Researcher: A tyrosine sits amid the helical site on our target, the OriC-binding nucleoid-associated protein from Atlantibacter.

The target sequence is: MTVQDYLFKFRKITTLESLEKLFDHLNYSLSDNQEMINMYRAADHRRAEIVSGGRLYDLGQVPKTVWRFVQ

The starting 75-residue minibinder is: SNAANLSPAEAERVRAAIERRLREVLAEHGLSGVPVRVMPYEDENGSRYALKAALPKGREDLYPVLRRESRRVAQ

Backbone model:
């Protein structure tokens, strides 16, 4: 699955708590390095969307000022 | 912040430090010898590290702990 595919999967989730549960499940279940990296990139992007009040950004379009709120 | 601009050598030193710390944490939880991989990658927010530990079934609960320690070392 691509980064975009994982992002669409994560967009069904609207809270950080639920996102981290799915993230940890996928991190446990995935074994391929590239699949895991794609999932990690999508999860960071979705964290940024959620902390922005749920605003949706295209991949690569999250403002730098938003990233200071993602941990 | 500027961690996003690490040289390859600096990124490898950070990767190895994370891996060592994760093995220490696993040993503290009775999981010595569990394979651990730390994989550097670049994303929208800079240099990041993906982690995989071959945790036993039912120990997914350790991923938040490993994730927190990874972030602490990477600072």
């Amino acid at each position: 699955m691509t980064v975009q595919d994982y992002l669409f999967k994560f967009r069904k989730i609207t809270t950080l708590e639920s996102l981290e549960k799915l993230f940890d499940h996928l991190n446990y279940s995935l074994s391929d390095n590239q699949e895991m990296i794609n999932m990690y990139r999508a999860a960071d992007h979705r964290r940024a969307e959620i902390v922005s009040g749920g605003r949706l950004y295209d991949l690569g379009q999250v403002p730098k000022t938003v990233w200071r709120f993602v941990q | 912040s500027n961690a996003a601009n690490l040289s390859p050598a600096e990124a490898e030193r950070v990767r190895a430090a994370i891996e060592r710390r994760l093995r220490e944490v696993l040993a503290e939880h009775g999981l010595s010898g569990v394979p651990v991989r730390v994989m550097p990658y670049e994303d929208e927010n800079g240099s990041r590290y993906a982690l995989k530990a071959a945790l036993p079934k039912g120990r997914e609960d350790l991923y938040p702990v490993l994730r927190r320690e990874s972030r602490r070392v990477a600072q």

Modeller: That is target Tyr40, which meets both binder strands. All structures and outcomes here are computed, and none has been measured.

Researcher: The first candidate is Arg37→Leu/Lys52→Arg. On the strands, Arg37 hydrogen-bonds to target Ser31 and Asn33, and Lys52 to the target backbone at Asn27, Tyr28 and Leu30.

Modeller: Predicted affinity is lower. Leu37 only grazes target Asn33, while Arg52 bonds to target Leu30, Ser31 and Asn33. The shifted network may fit less well, but either swap could be responsible.

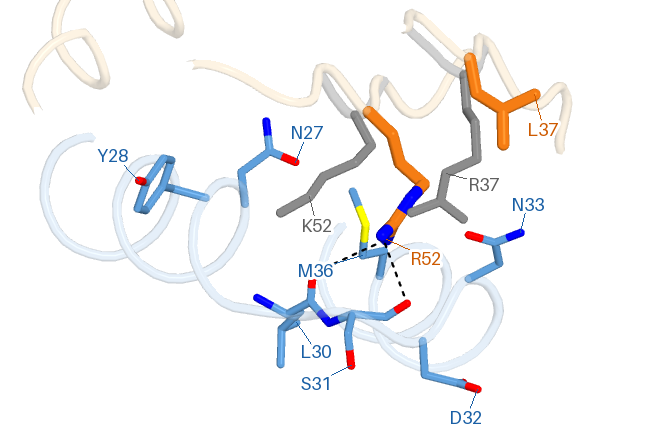
Arg37→Leu/Lys52→Arg, with old side chains gray, new ones orange, and target residues including Asn27, Ser31 and Asn33 blue. Dashes in these pictures mark polar contacts in a single prediction; the description keeps to bonds found in a majority of the models.

Researcher: What about Tyr41→Val/Arg67→Leu? First-strand Tyr41 rests against target Ile37, Tyr40 and Arg41. Arg67, on the second helix, forms salt bridges with target Glu20 and Asp24.

Modeller: This is expected to be a far weaker binder, and it cannot be placed reliably on the target. Losing aromatic packing and charge pairing together is probably too much.

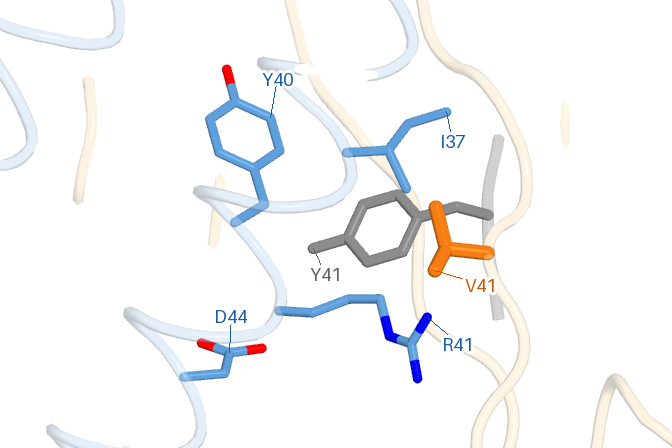
Tyr41→Val beside target Ile37, Tyr40 and Arg41.

Researcher: And Met39→Asn? This first-strand methionine lies against target Asn33 and Met36.

Modeller: It is predicted to weaken binding. Asn39 hydrogen-bonds to target Asn33, which apparently cannot make up for the lost nonpolar packing.

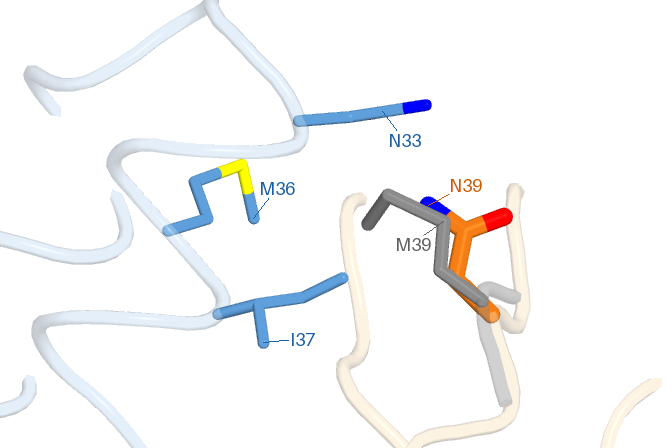
Met39→Asn near target Asn33 and Met36.

Researcher: Glu60→Lys/Tyr63→Arg changes the second helix. Both original residues touch target Tyr28, and Tyr63 also meets target Asp24 and Asn27.

Modeller: The pair is expected to hurt. Arg63 gains a salt bridge to target Asp24, but Lys60 finds no lasting partner. Reduced packing around target Tyr28 may outweigh the gain.

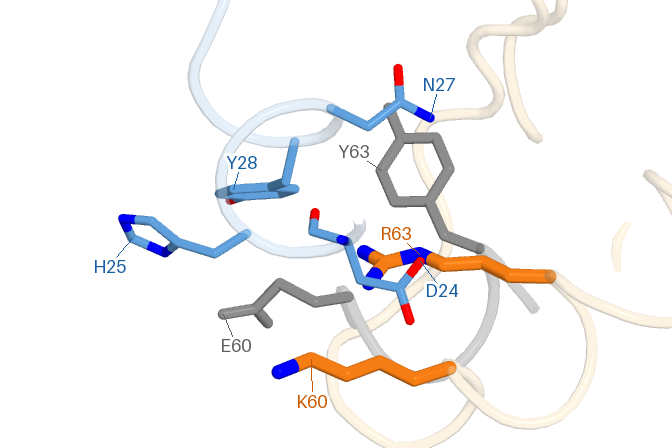
Glu60→Lys/Tyr63→Arg with target Asp24, Asn27 and Tyr28.

Researcher: What does Tyr63→Ala do alone, removing that same ring?

Modeller: Predicted affinity is about the same. Ala63 makes no stable contact, so the ring seems dispensable. The starting design remains the incumbent, our best so far.

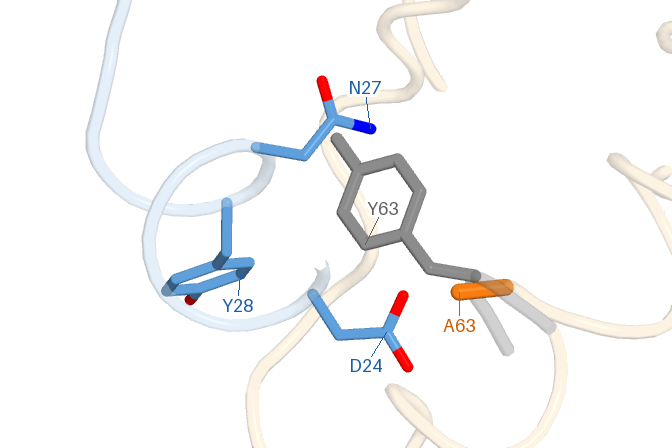
Tyr63→Ala opposite target Asp24, Asn27 and Tyr28.

Researcher: How about Lys52→Leu? Besides bonding to the target backbone, the lysine leans on target Met36.

Modeller: Expect a weaker binder. Leu52 keeps the packing but cannot donate side-chain hydrogen bonds. Lysine's amine probably suits the exposed carbonyls where that target helix ends.

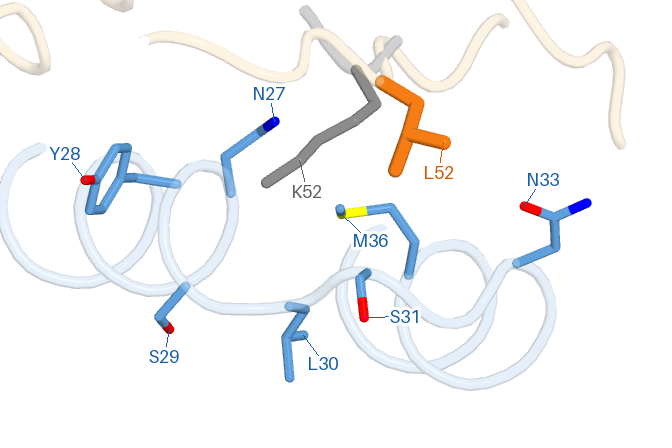
Lys52→Leu by target Asn27, Tyr28, Leu30 and Met36.

Researcher: Asp43→Ser falls in the loop between the strands, where the aspartate sits close to target Asp44.

Modeller: It is predicted to strengthen binding, making this the incumbent. Ser43 hydrogen-bonds to target Asp44, and binder Arg48 now packs against that residue too. Replacing repulsion with a bond is the likely reason.

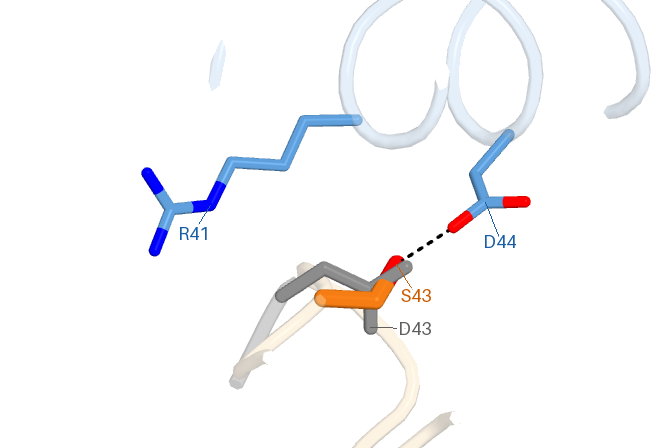
Asp43→Ser beside target Arg41 and Asp44.

Researcher: On that background, Glu44→Phe/Arg67→Trp? Loop residue Glu44 hydrogen-bonds to target His45 and Gly60 and touches target Trp67. Arg67 has its salt bridges.

Modeller: Predicted affinity drops. Phe44 spreads onto target Val3, Arg41 and Leu59, and Trp67 on the binder meets target Phe23 and Tyr40. Both lose their polar bonds, but the cost cannot be assigned to either alone.

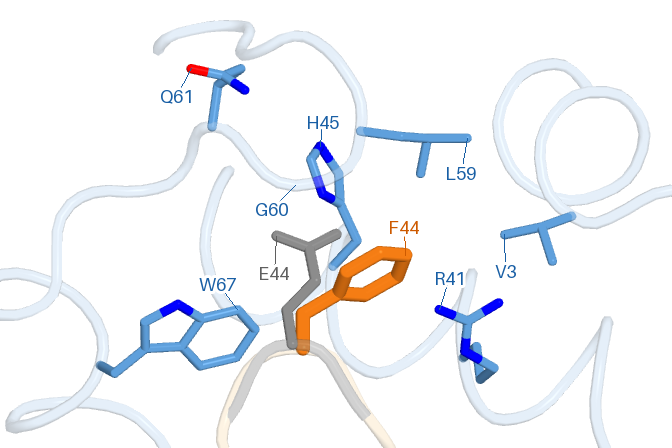
Glu44→Phe among target His45, Leu59, Gly60 and Trp67.

Researcher: And Glu44→Tyr alone, replacing the same bonded glutamate?

Modeller: Predicted binding hardly moves, so Glu44 stays. Tyr44 covers the same patch as phenylalanine, and wider packing may offset the lost hydrogen bonds.

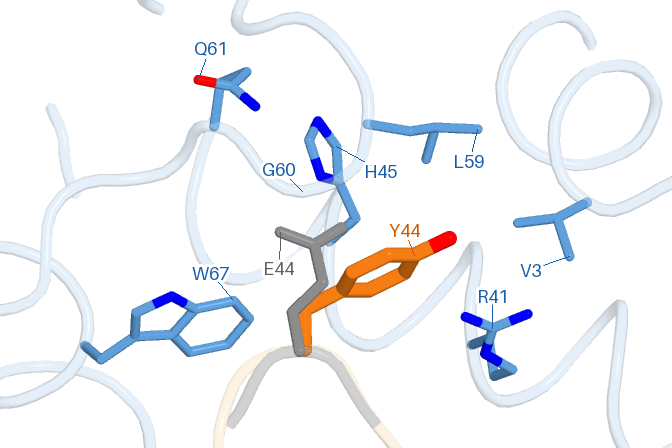
Glu44→Tyr among target Val3, His45, Leu59 and Trp67.

Researcher: Consider Arg37→Tyr/Glu42→Tyr on the first strand. Arg37 bonds to target Ser31 and Asn33, and Glu42's backbone to target Arg41.

Modeller: The pair is expected to be neutral and is not kept. Tyr37 loses steady contact, suggesting those bonds matter little. Tyr42 retains the backbone bond, which needs no particular side chain.

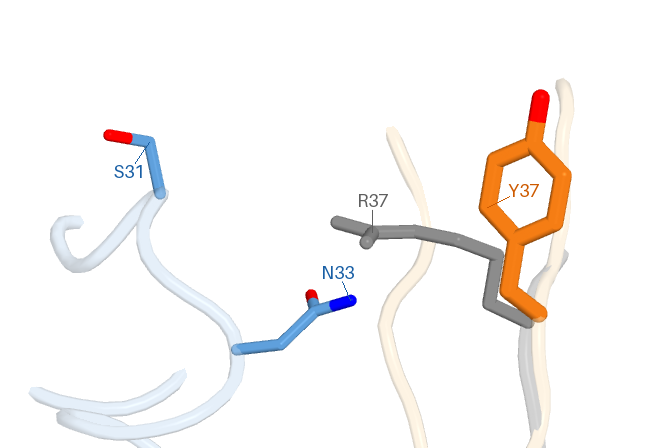
Arg37→Tyr near target Ser31 and Asn33.

Researcher: What of Lys57→Arg/Arg67→Phe? Loop residue Lys57 bonds through its backbone to target Tyr28, while Arg67 pairs with target Glu20 and Asp24.

Modeller: Predicted affinity is level, and the incumbent stands. Arg57 disengages, while Phe67 lies against target Phe23 and Tyr40. Aromatic packing may stand in for the salt bridges.

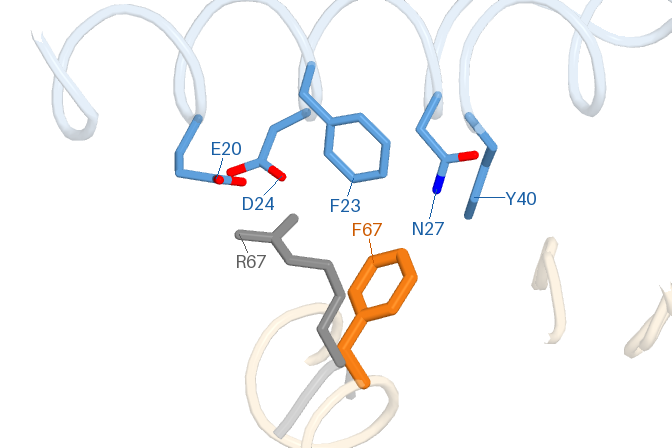
Arg67→Phe with target Glu20, Phe23, Asp24 and Tyr40.

Researcher: Arg48→Asn alters a second-strand residue that forms a salt bridge with target Asp44.

Modeller: Little change in binding is expected, and Arg48 stays. Asn48 scarcely reaches the aspartate, so that bridge appears optional.

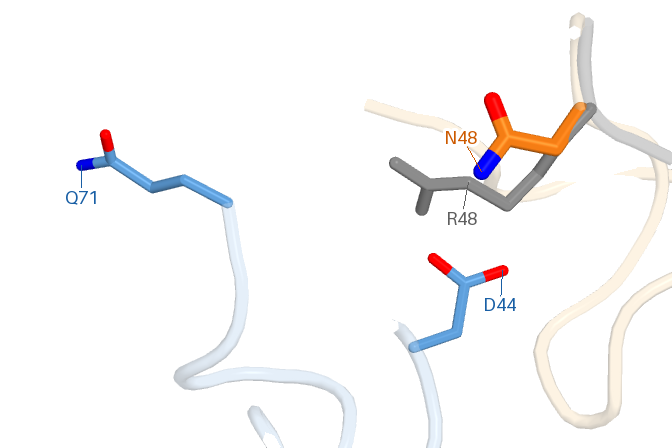
Arg48→Asn near target Asp44 and Gln71.

Researcher: How does Arg37→Val/Glu44→Asn fare? The arginine bonds to target Ser31 and Asn33, the glutamate to target His45 and Gly60.

Modeller: It is predicted to weaken binding. Val37 has no steady partner, Asn44 touches only target Trp67, and binder Ser43 loses its bond. Since losing Arg37's contacts is tolerated in another candidate, the thinner loop contact is the likelier cause, though it is not isolated.

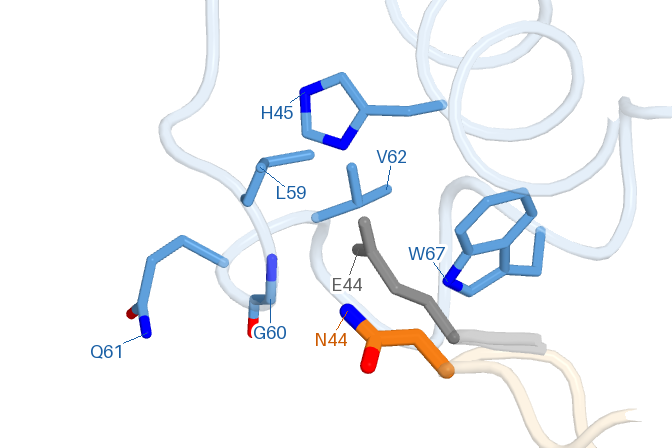
Glu44→Asn by target His45, Gly60 and Trp67.

Researcher: And Leu51→Trp? This second-strand residue bonds through its backbone to target Asn27 and Tyr40.

Modeller: Predicted affinity is higher, and the swap joins the incumbent. Trp51 keeps those bonds. Elsewhere, binder Arg67 gains packing against target Glu20 and Asp24, and binder Arg71 a salt bridge to that glutamate. The larger ring may help indirectly by reseating the helix.

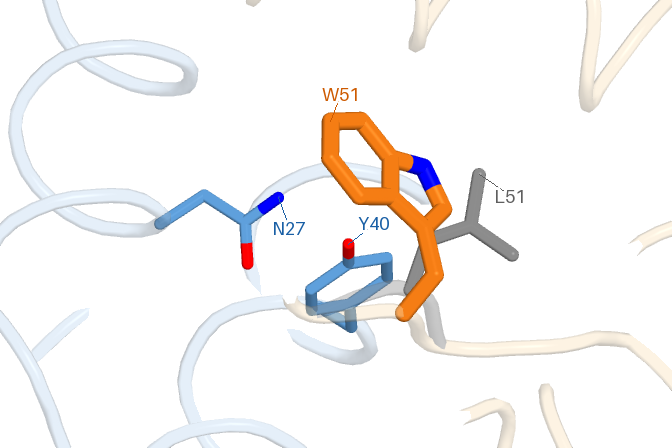
Leu51→Trp beside target Asn27 and Tyr40.

Researcher: Next door is Ala50→Ser, where the alanine rests on target Tyr40.

Modeller: It is expected to neither help nor hurt, so Ala50 remains. Ser50 keeps that contact, probably because it is also small, although binder Met39 loses its packing.

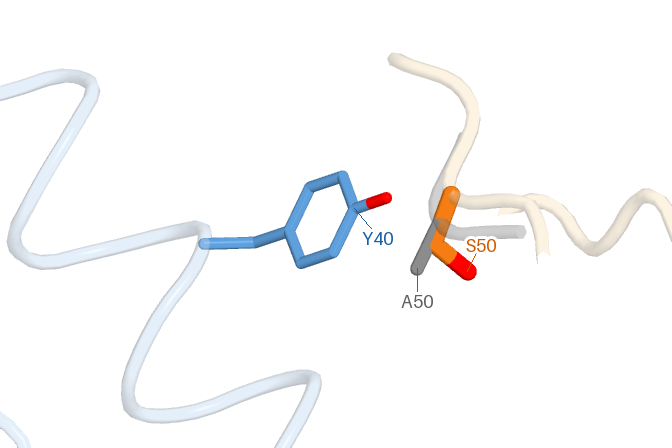
Ala50→Ser against target Tyr40.

Researcher: What about Tyr49→Phe/Tyr63→Gln? Second-strand Tyr49 just brushes target Tyr40, while Tyr63 contacts target Asp24, Asn27 and Tyr28.

Modeller: This is expected to be a stronger binder, and both swaps are kept. Phe49 remains peripheral, Gln63 touches target Asp24 and Tyr28, and binder Leu55 gains contact with that tyrosine. These small shifts do not clearly explain the result or single out either swap.

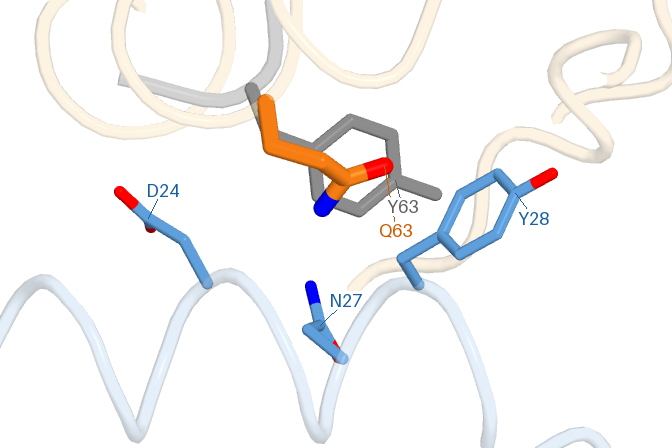
Tyr63→Gln with target Asp24, Asn27 and Tyr28.

Researcher: Which candidate is best overall?

Modeller: The one carrying Asp43→Ser/Tyr49→Phe/Leu51→Trp/Tyr63→Gln. Its predicted affinity is far higher than the starting design's, and its interface is modelled with confidence.

Its sequence is: SNAANLSPAEAERVRAAIERRLREVLAEHGLSGVPVRVMPYESENGSRFAWKAALPKGREDLQPVLRRESRRVAQ

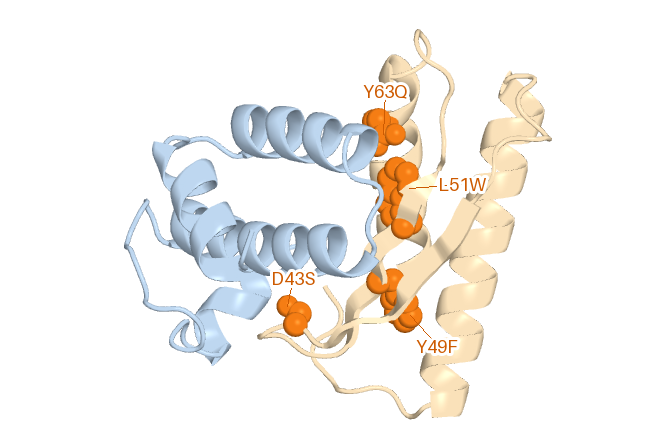
The final complex, with the target pale blue, the binder pale orange, and side chains that differ from the start as orange spheres.

Researcher: So what does this target want from a binder?

Modeller: The predictions favor strands that combine packing with well-placed hydrogen bonds. That means binder Met39 against target Met36, Lys52 reaching the target backbone, and a small residue at binder position 50 with tryptophan at 51, beside target Tyr40. Binder Tyr41 is prudent to keep, although its contribution is never isolated.

In the binder loop, they favor a neutral hydrogen-bond donor at 43, facing target Asp44, and glutamate or tyrosine at 44. On the binder helix, arginines at 67 and 71 complement the target's acids, with phenylalanine tolerated at 67. Position 63 needs no ring, and glutamine there does well alongside binder Phe49.

They disfavor an acid at binder position 43, asparagine at 39, leucine at 52, positive charges at both 60 and 63, and above all trading Tyr41 and Arg67 together for smaller aliphatic residues.